# Designing a minibinder against a bacterial catalase peroxidase

The target is a bacterial catalase peroxidase, an enzyme that breaks down hydrogen peroxide.

Target sequence, possibly a single domain: MESFAFLEPVADGFRNYFKGPGSVPVEHLLVDKAQLLTLTAPEMTVLVGGLRVLGANAGGSRHGVFTDRPGVLTPDFFVNLLDMRTTWQPANGVYEGKDRQTGQQKWTATRVDLAFGSNAVLRALAEVYASADGQTKFVHDFVAAWTKVMNLDRYDLT

The site is formed mostly by helices and loops, and mixes hydrophobic side chains with exposed backbone and charged groups. A 65-residue minibinder meets it mainly through binder helices 1, 3 and 4.

Starting binder: PEFDEEYFMRVFLLFISLMRGKPGLYEELAGYFSEEELEDIRERSKIYKKIITDIVNNPEKYANQ

All structures and outcomes here are computed predictions, untested in the laboratory. Each candidate makes substitutions in the baseline, the best binder so far, and is compared with it. Only advantageous candidates are carried forward.

## Candidate 1: F3L, E5K, D40N

Together, F3L, E5K and D40N are predicted to be damaging. Binder E5 forms a salt bridge with target R111, and lysine replaces that pairing with neighboring positive charges, a plausible cost. Binder residue 3 shifts from target H63 to G93 and V94, while binder N40 preserves the hydrogen bond to the backbone of target G59.

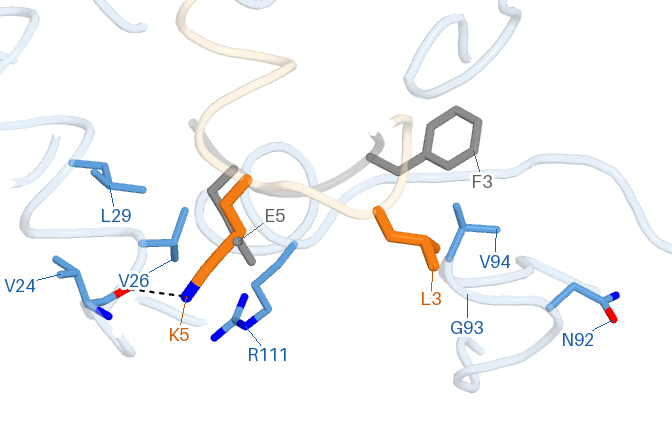
E5K and F3L near target R111, G93 and V94, with old side chains gray, new ones orange and target residues blue. Each close-up shows one of several predicted models, with close polar atoms joined by dashes; the text goes by what most predictions agree on, which may be fewer bonds.

## Candidate 2: Y48W, E60T

The prediction for Y48W with E60T is damaging. In helix 3, tryptophan still lies against target G55 and A56 and adds L54, but loses tyrosine's hydrogen bond to the G55 backbone. In helix 4, the shorter threonine gives up glutamate's hydrogen bond to target H140. Either loss could matter.

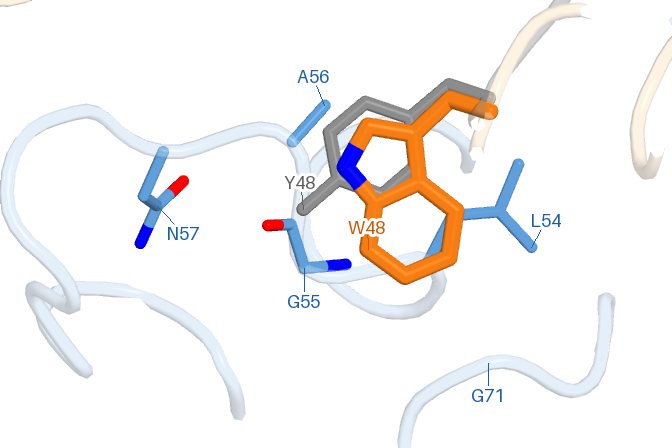
Y48W beside target L54, G55 and A56.

## Candidate 3: E5N, M19E

Pairing E5N with M19E is predicted to be severely damaging. Neutral asparagine cannot keep the salt bridge to target R111. Further along helix 1, a methionine resting on target W146 becomes a glutamate against target W146 and M150, where shielding a charge from water is probably costly.

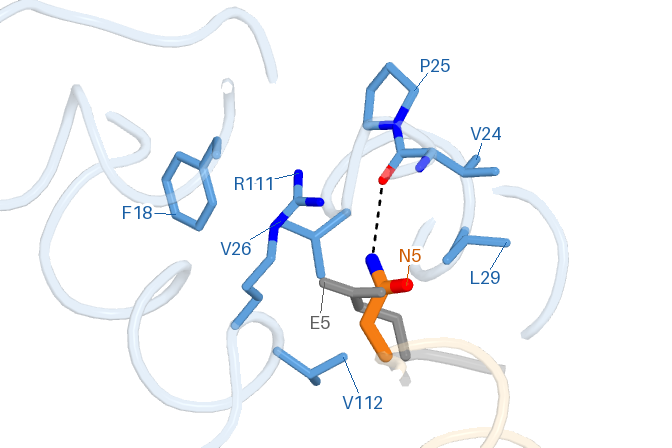
E5N near target V26, R111 and V112.

## Candidate 4: F8L, K22Q, A63S

F8L, K22Q and A63S come out as strongly damaging in the prediction. Binder F8 touches target V48, R52 and V112; the smaller leucine reaches R52 and T110 but leaves the valines, suggesting a poorer hydrophobic fit. Binder residue 63 switches its backbone hydrogen bond from target T136 to Q135 and loses V139, and binder E60 loses its bond to target H140. Binder residue 22 remains marginal.

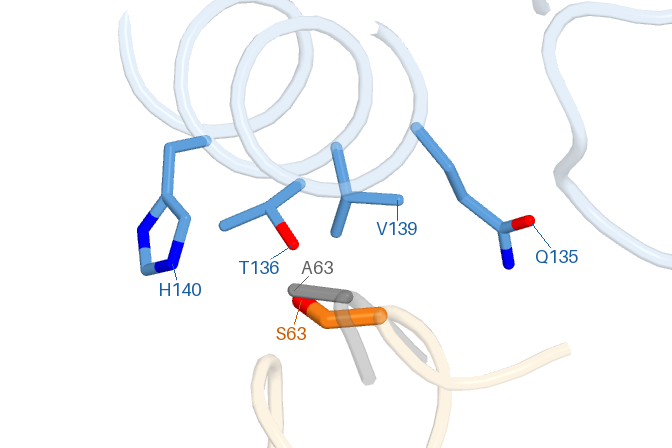
A63S among target Q135, T136, V139 and H140.

## Candidate 5: E5Y, F12W, I16K

A severely damaging effect is predicted for E5Y, F12W and I16K. The binder cannot be placed reliably, so only the old contacts offer clues. Tyrosine removes the charge paired with target R111, tryptophan may crowd the pocket of target M44, L47, V48 and L51, and lysine puts charge where isoleucine meets target V149.

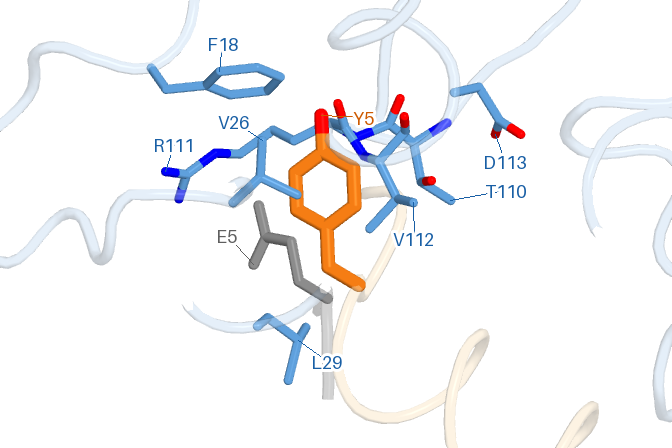
E5Y overlaid on the baseline pose, near target V26, R111 and V112.

## Candidate 6: F12N, K22R

F12N with K22R is predicted to be damaging. Phenylalanine fills the hydrophobic pocket around target M44 and L51, whereas the small, polar asparagine only grazes target K33, L51 and A56. Binder R22 gains a salt bridge to target D153, which apparently cannot compensate for the vacated pocket.

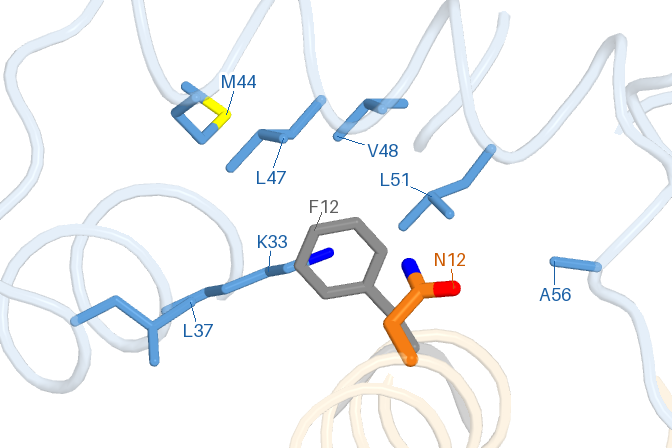
F12N amid target M44, L47, V48 and L51.

## Candidate 7: I16H, M19F, A63I

Combining I16H, M19F and A63I is predicted to be highly damaging, and leaves the binder's placement uncertain. The original residues touch target V149, W146, and T136 with V139, respectively. Added polarity at binder position 16 or bulk at the other positions might interfere, but their effects cannot be separated.

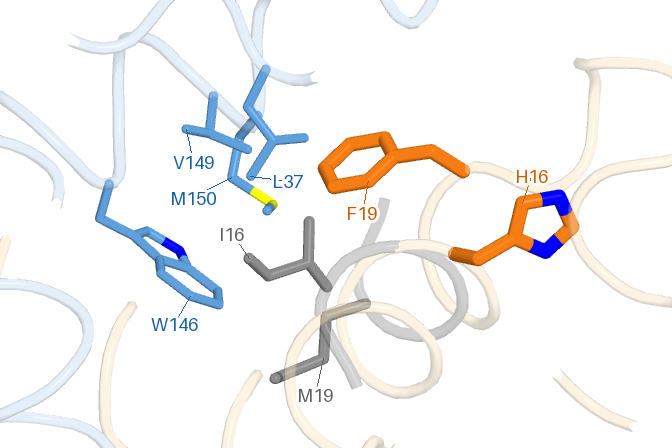
M19F and I16H superimposed on the baseline pose, by target W146, V149 and M150.

## Candidate 8: M9F

On its own, M9F is predicted to be advantageous. Phenylalanine keeps methionine's contacts with target L29, L30 and K33 and extends to M44 and V112. The broad, rigid ring probably fills this largely hydrophobic hollow more completely. Also on helix 1, binder I16 picks up target W146. M9F enters the baseline.

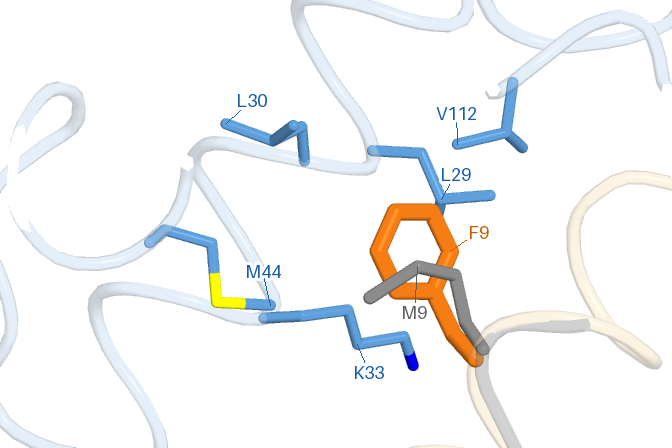
M9F among target L29, L30, K33, M44 and V112.

## Candidate 9: A63R

The single substitution A63R is predicted to be damaging. Alanine sits against target T136 and V139, with its backbone hydrogen-bonded to T136. Arginine makes no lasting contact, and neighboring binder Y62 loses its backbone bond to target Q135. Helix 4 seems to need a compact residue here to lie close to the target.

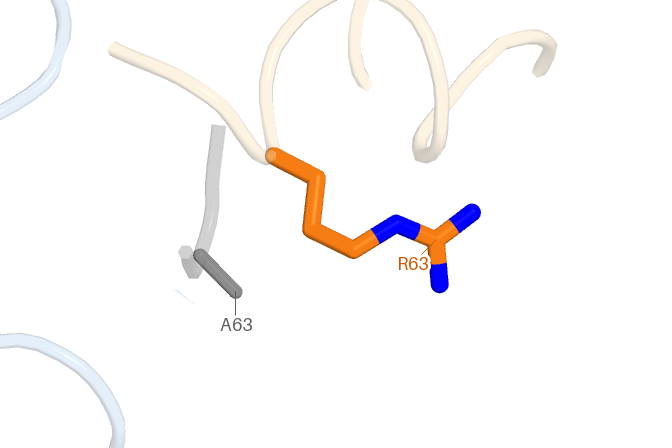
A63R, with the old binder laid onto the new pose and no target residue near enough to draw.

## Candidate 10: V11I, R44Y, Y62Q

As a group, V11I, R44Y and Y62Q are predicted to be damaging. Binder residue 11 still touches target A58, and binder Y44 gains a hydrogen bond to the backbone of target G60. Binder Q62 keeps target V139 and bonds to the L73 backbone, but the bond to target Q135 disappears. With gains and losses mixed, the contacts give no clear explanation.

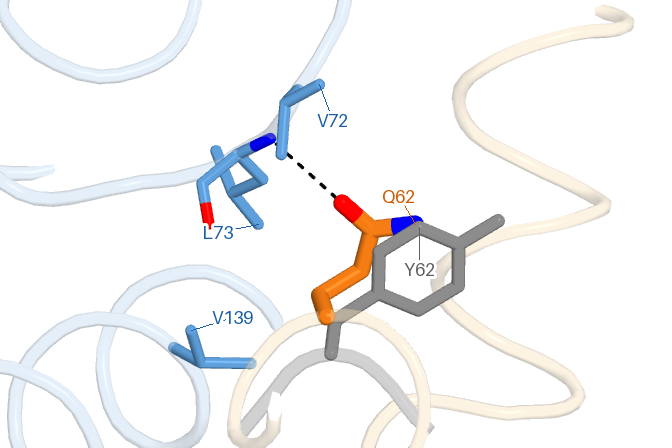
Y62Q near target V72, L73 and V139.

## Candidate 11: F15Y, K22L, E28K

An advantageous effect is predicted for F15Y, K22L and E28K. Binder F15 lies against target A56 and N57; tyrosine stays on A56 and adds a hydrogen bond to the N57 backbone. A hydroxyl suits exposed loop backbone and may explain the gain, although it is not tested alone. Binder residue 22 loses target T158, and neither it nor binder K28 holds a steady contact. All three substitutions join the baseline.

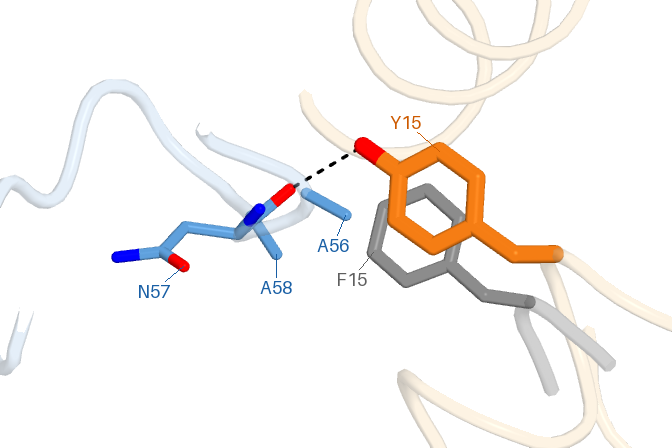
F15Y alongside target A56, N57 and A58.

## Candidate 12: L13I, E60D

L13I and E60D together are predicted to be strongly damaging. Isoleucine branches closer to the backbone than leucine and loses the contact with target L37. Aspartate, a carbon shorter than glutamate, only brushes target H140 instead of hydrogen-bonding to it. Reach and shape appear to matter even when chemical character is conserved.

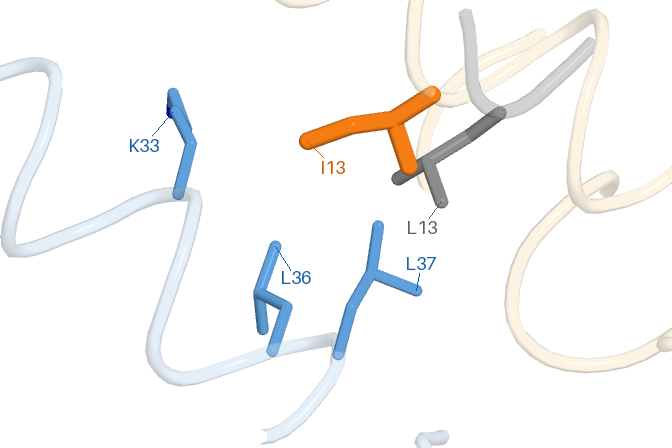
L13I near target K33, L36 and L37.

## Candidate 13: F9Y, R20N, Y48H

F9Y, R20N and Y48H are predicted to be tolerated, with essentially no net change. Binder residue 9 keeps target K33 and M44, exchanging A34 and L37 for L29, L30 and V112. Binder N20 gives up arginine's hydrogen bonds to the target backbone but rests on target W146, V149 and M150. Unlike the earlier tryptophan, binder H48 preserves the bond to target G55. The baseline stays as it is.

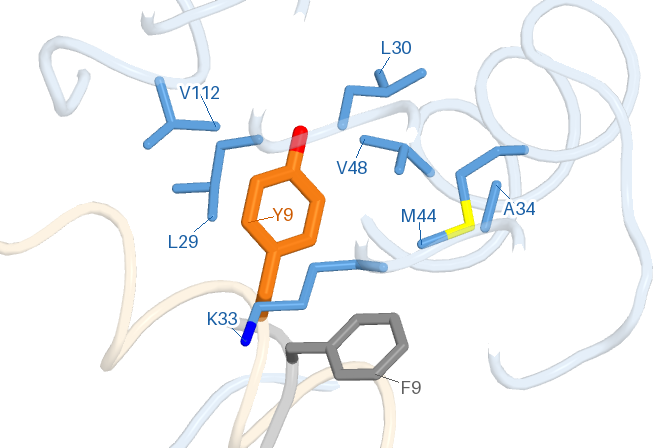
F9Y surrounded by target L29, L30, K33, M44 and V112.

## Candidate 14: F3Y, R20V

The pair F3Y and R20V is predicted to be advantageous. Binder residue 3 touches target H63, V94 and T110 before and after. Binder R20 hydrogen-bonds to the backbone of target V149, M150 and L152, whereas valine nestles against W146, V149 and M150. Compact nonpolar packing may suit this patch better than a long, charged side chain, though F3Y could contribute. Both are carried forward.

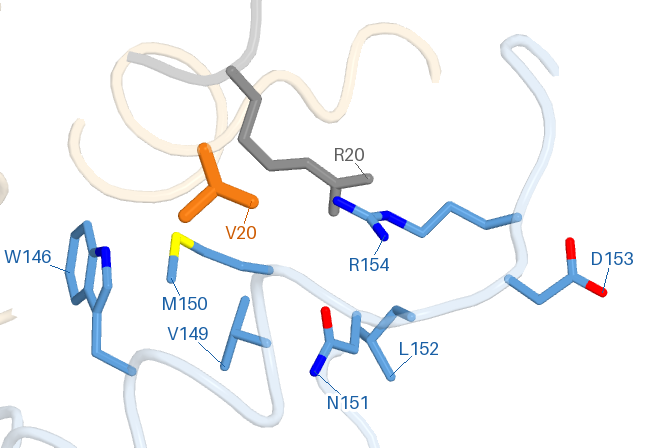
R20V beside target W146, V149, M150 and L152.

## Candidate 15: E2H, F8L, Y62M

With E2H, F8L and Y62M, the predicted effect is severely damaging, and no dependable complex emerges. Binder E2 has no steady contact to lose, but binder F8 meets target V48, R52 and V112, and binder Y62 meets V139. Removing these rings is the likelier cause. F8L also appears in candidate 4, though never alone.

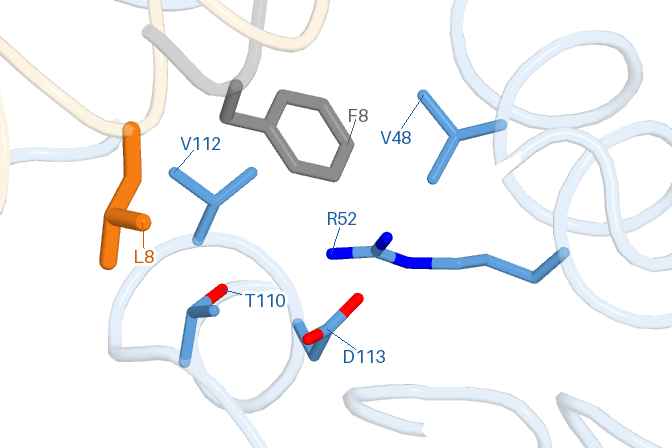
F8L near target V48, R52 and V112.

## Candidate 16: E2N, P23N

The prediction finds E2N and P23N tolerated, roughly level with the baseline, which is retained. Binder residue 2 has no lasting contact in either form. In helix 2, asparagine drops proline's contact with target D156, suggesting that this contact contributes little.

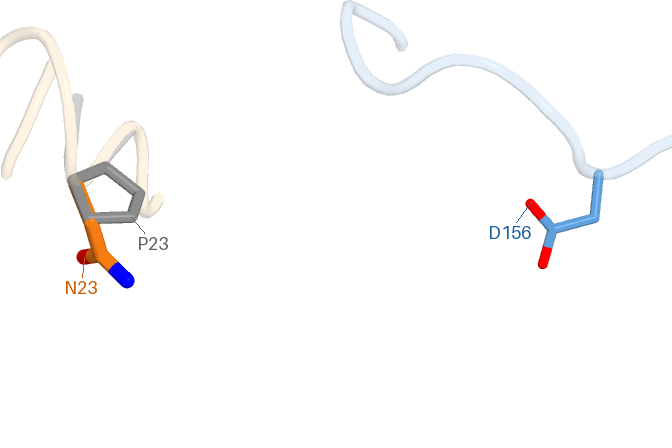
P23N with target D156.

## Candidate 17: I16Q, A63F

I16Q plus A63F is predicted to be highly damaging, with no trustworthy binding geometry. Glutamine brings polarity where isoleucine touches target L37 and W146. Phenylalanine may be too large for alanine's place against target T136, V139 and H140. Both inferences agree with earlier candidates at these positions.

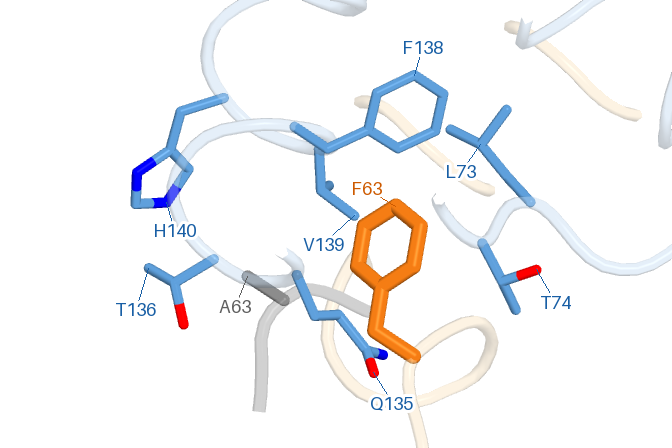
A63F laid onto the baseline pose, near target T136, V139 and H140.

## Candidate 18: V20L, P23H, I52W

Introducing V20L, P23H and I52W is predicted to be severely damaging, and the new contacts cannot be assigned with confidence. Binder V20 and I52 both touch target W146, with I52 also meeting target L54 and F142, so enlarging them may overfill this region. Replacing binder P23, next to target D156, is tolerated in candidate 16, although histidine could behave differently.

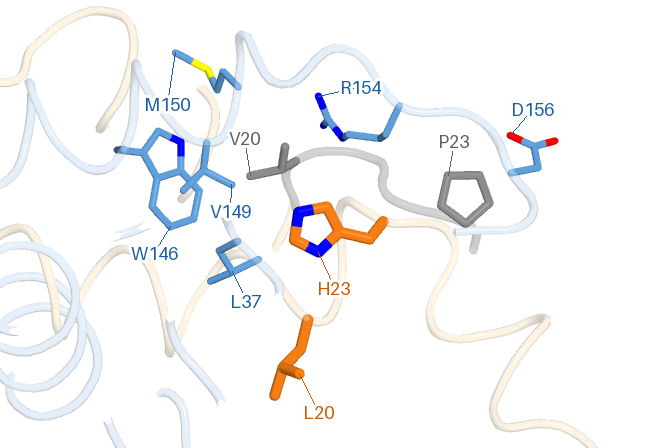
V20L and P23H overlaid on the baseline pose, by target W146, V149, M150 and D156.

## Candidate 19: I52D, Y62L

For I52D with Y62L, the prediction is strongly damaging, and the binder's position is unresolved. Aspartate would place a charge among hydrophobic target L54, F142 and W146, a likely penalty. Leucine also removes the ring that rests on target V139.

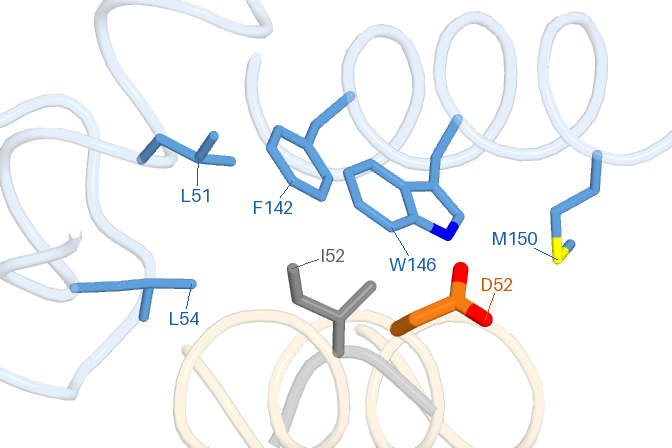
I52D superimposed on the baseline pose, among target L54, F142 and W146.

## The final design

The best design is candidate 14, which carries F3Y, M9F, F15Y, R20V, K22L and E28K. It is predicted to be far better than the starting binder, and its interface is modelled with confidence.

Final sequence: PEYDEEYFFRVFLLYISLMVGLPGLYEKLAGYFSEEELEDIRERSKIYKKIITDIVNNPEKYANQ

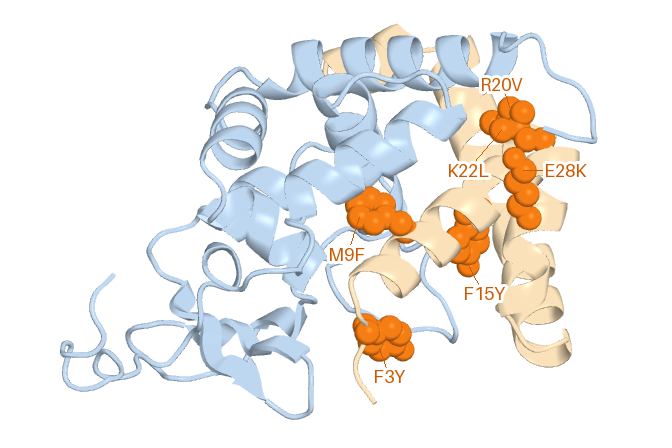
The final complex, with the target pale blue, the binder pale orange and side chains that differ from the start as orange spheres.

## What this target wants from a binder

The predictions favor a closely fitted hydrophobic face on binder helix 1. Aromatic rings at binder positions 8, 9 and 12 cover the surface around target L29, M44, V48 and V112, with binder F9 the only gain shown in isolation. Binder L13, I16, M19 and V20 continue this face toward target L37, W146 and M150, and binder I52 adds a medium-sized nonpolar side chain from helix 3.

Around that core, the favored designs place polar groups within reach of specific partners. Binder E5 pairs with target R111, binder Y15 and Y48 bond to the backbone of target N57 and G55, and binder E60 reaches target H140. On helix 4, the predictions prefer tyrosine at binder position 62 and a small alanine at 63. Binder positions 2 and 23 appear more permissive.

The predictions argue against charge or added polarity at binder positions 12, 16, 19 and 52, extra bulk at 12, 52 or 63, and loss of the rings at 8, 12 or 62. They also disfavor removing the charge of binder E5, shortening binder E60 or reshaping binder L13. Most of these preferences are inferred from grouped substitutions, so they are less certain than those at positions 9 and 63.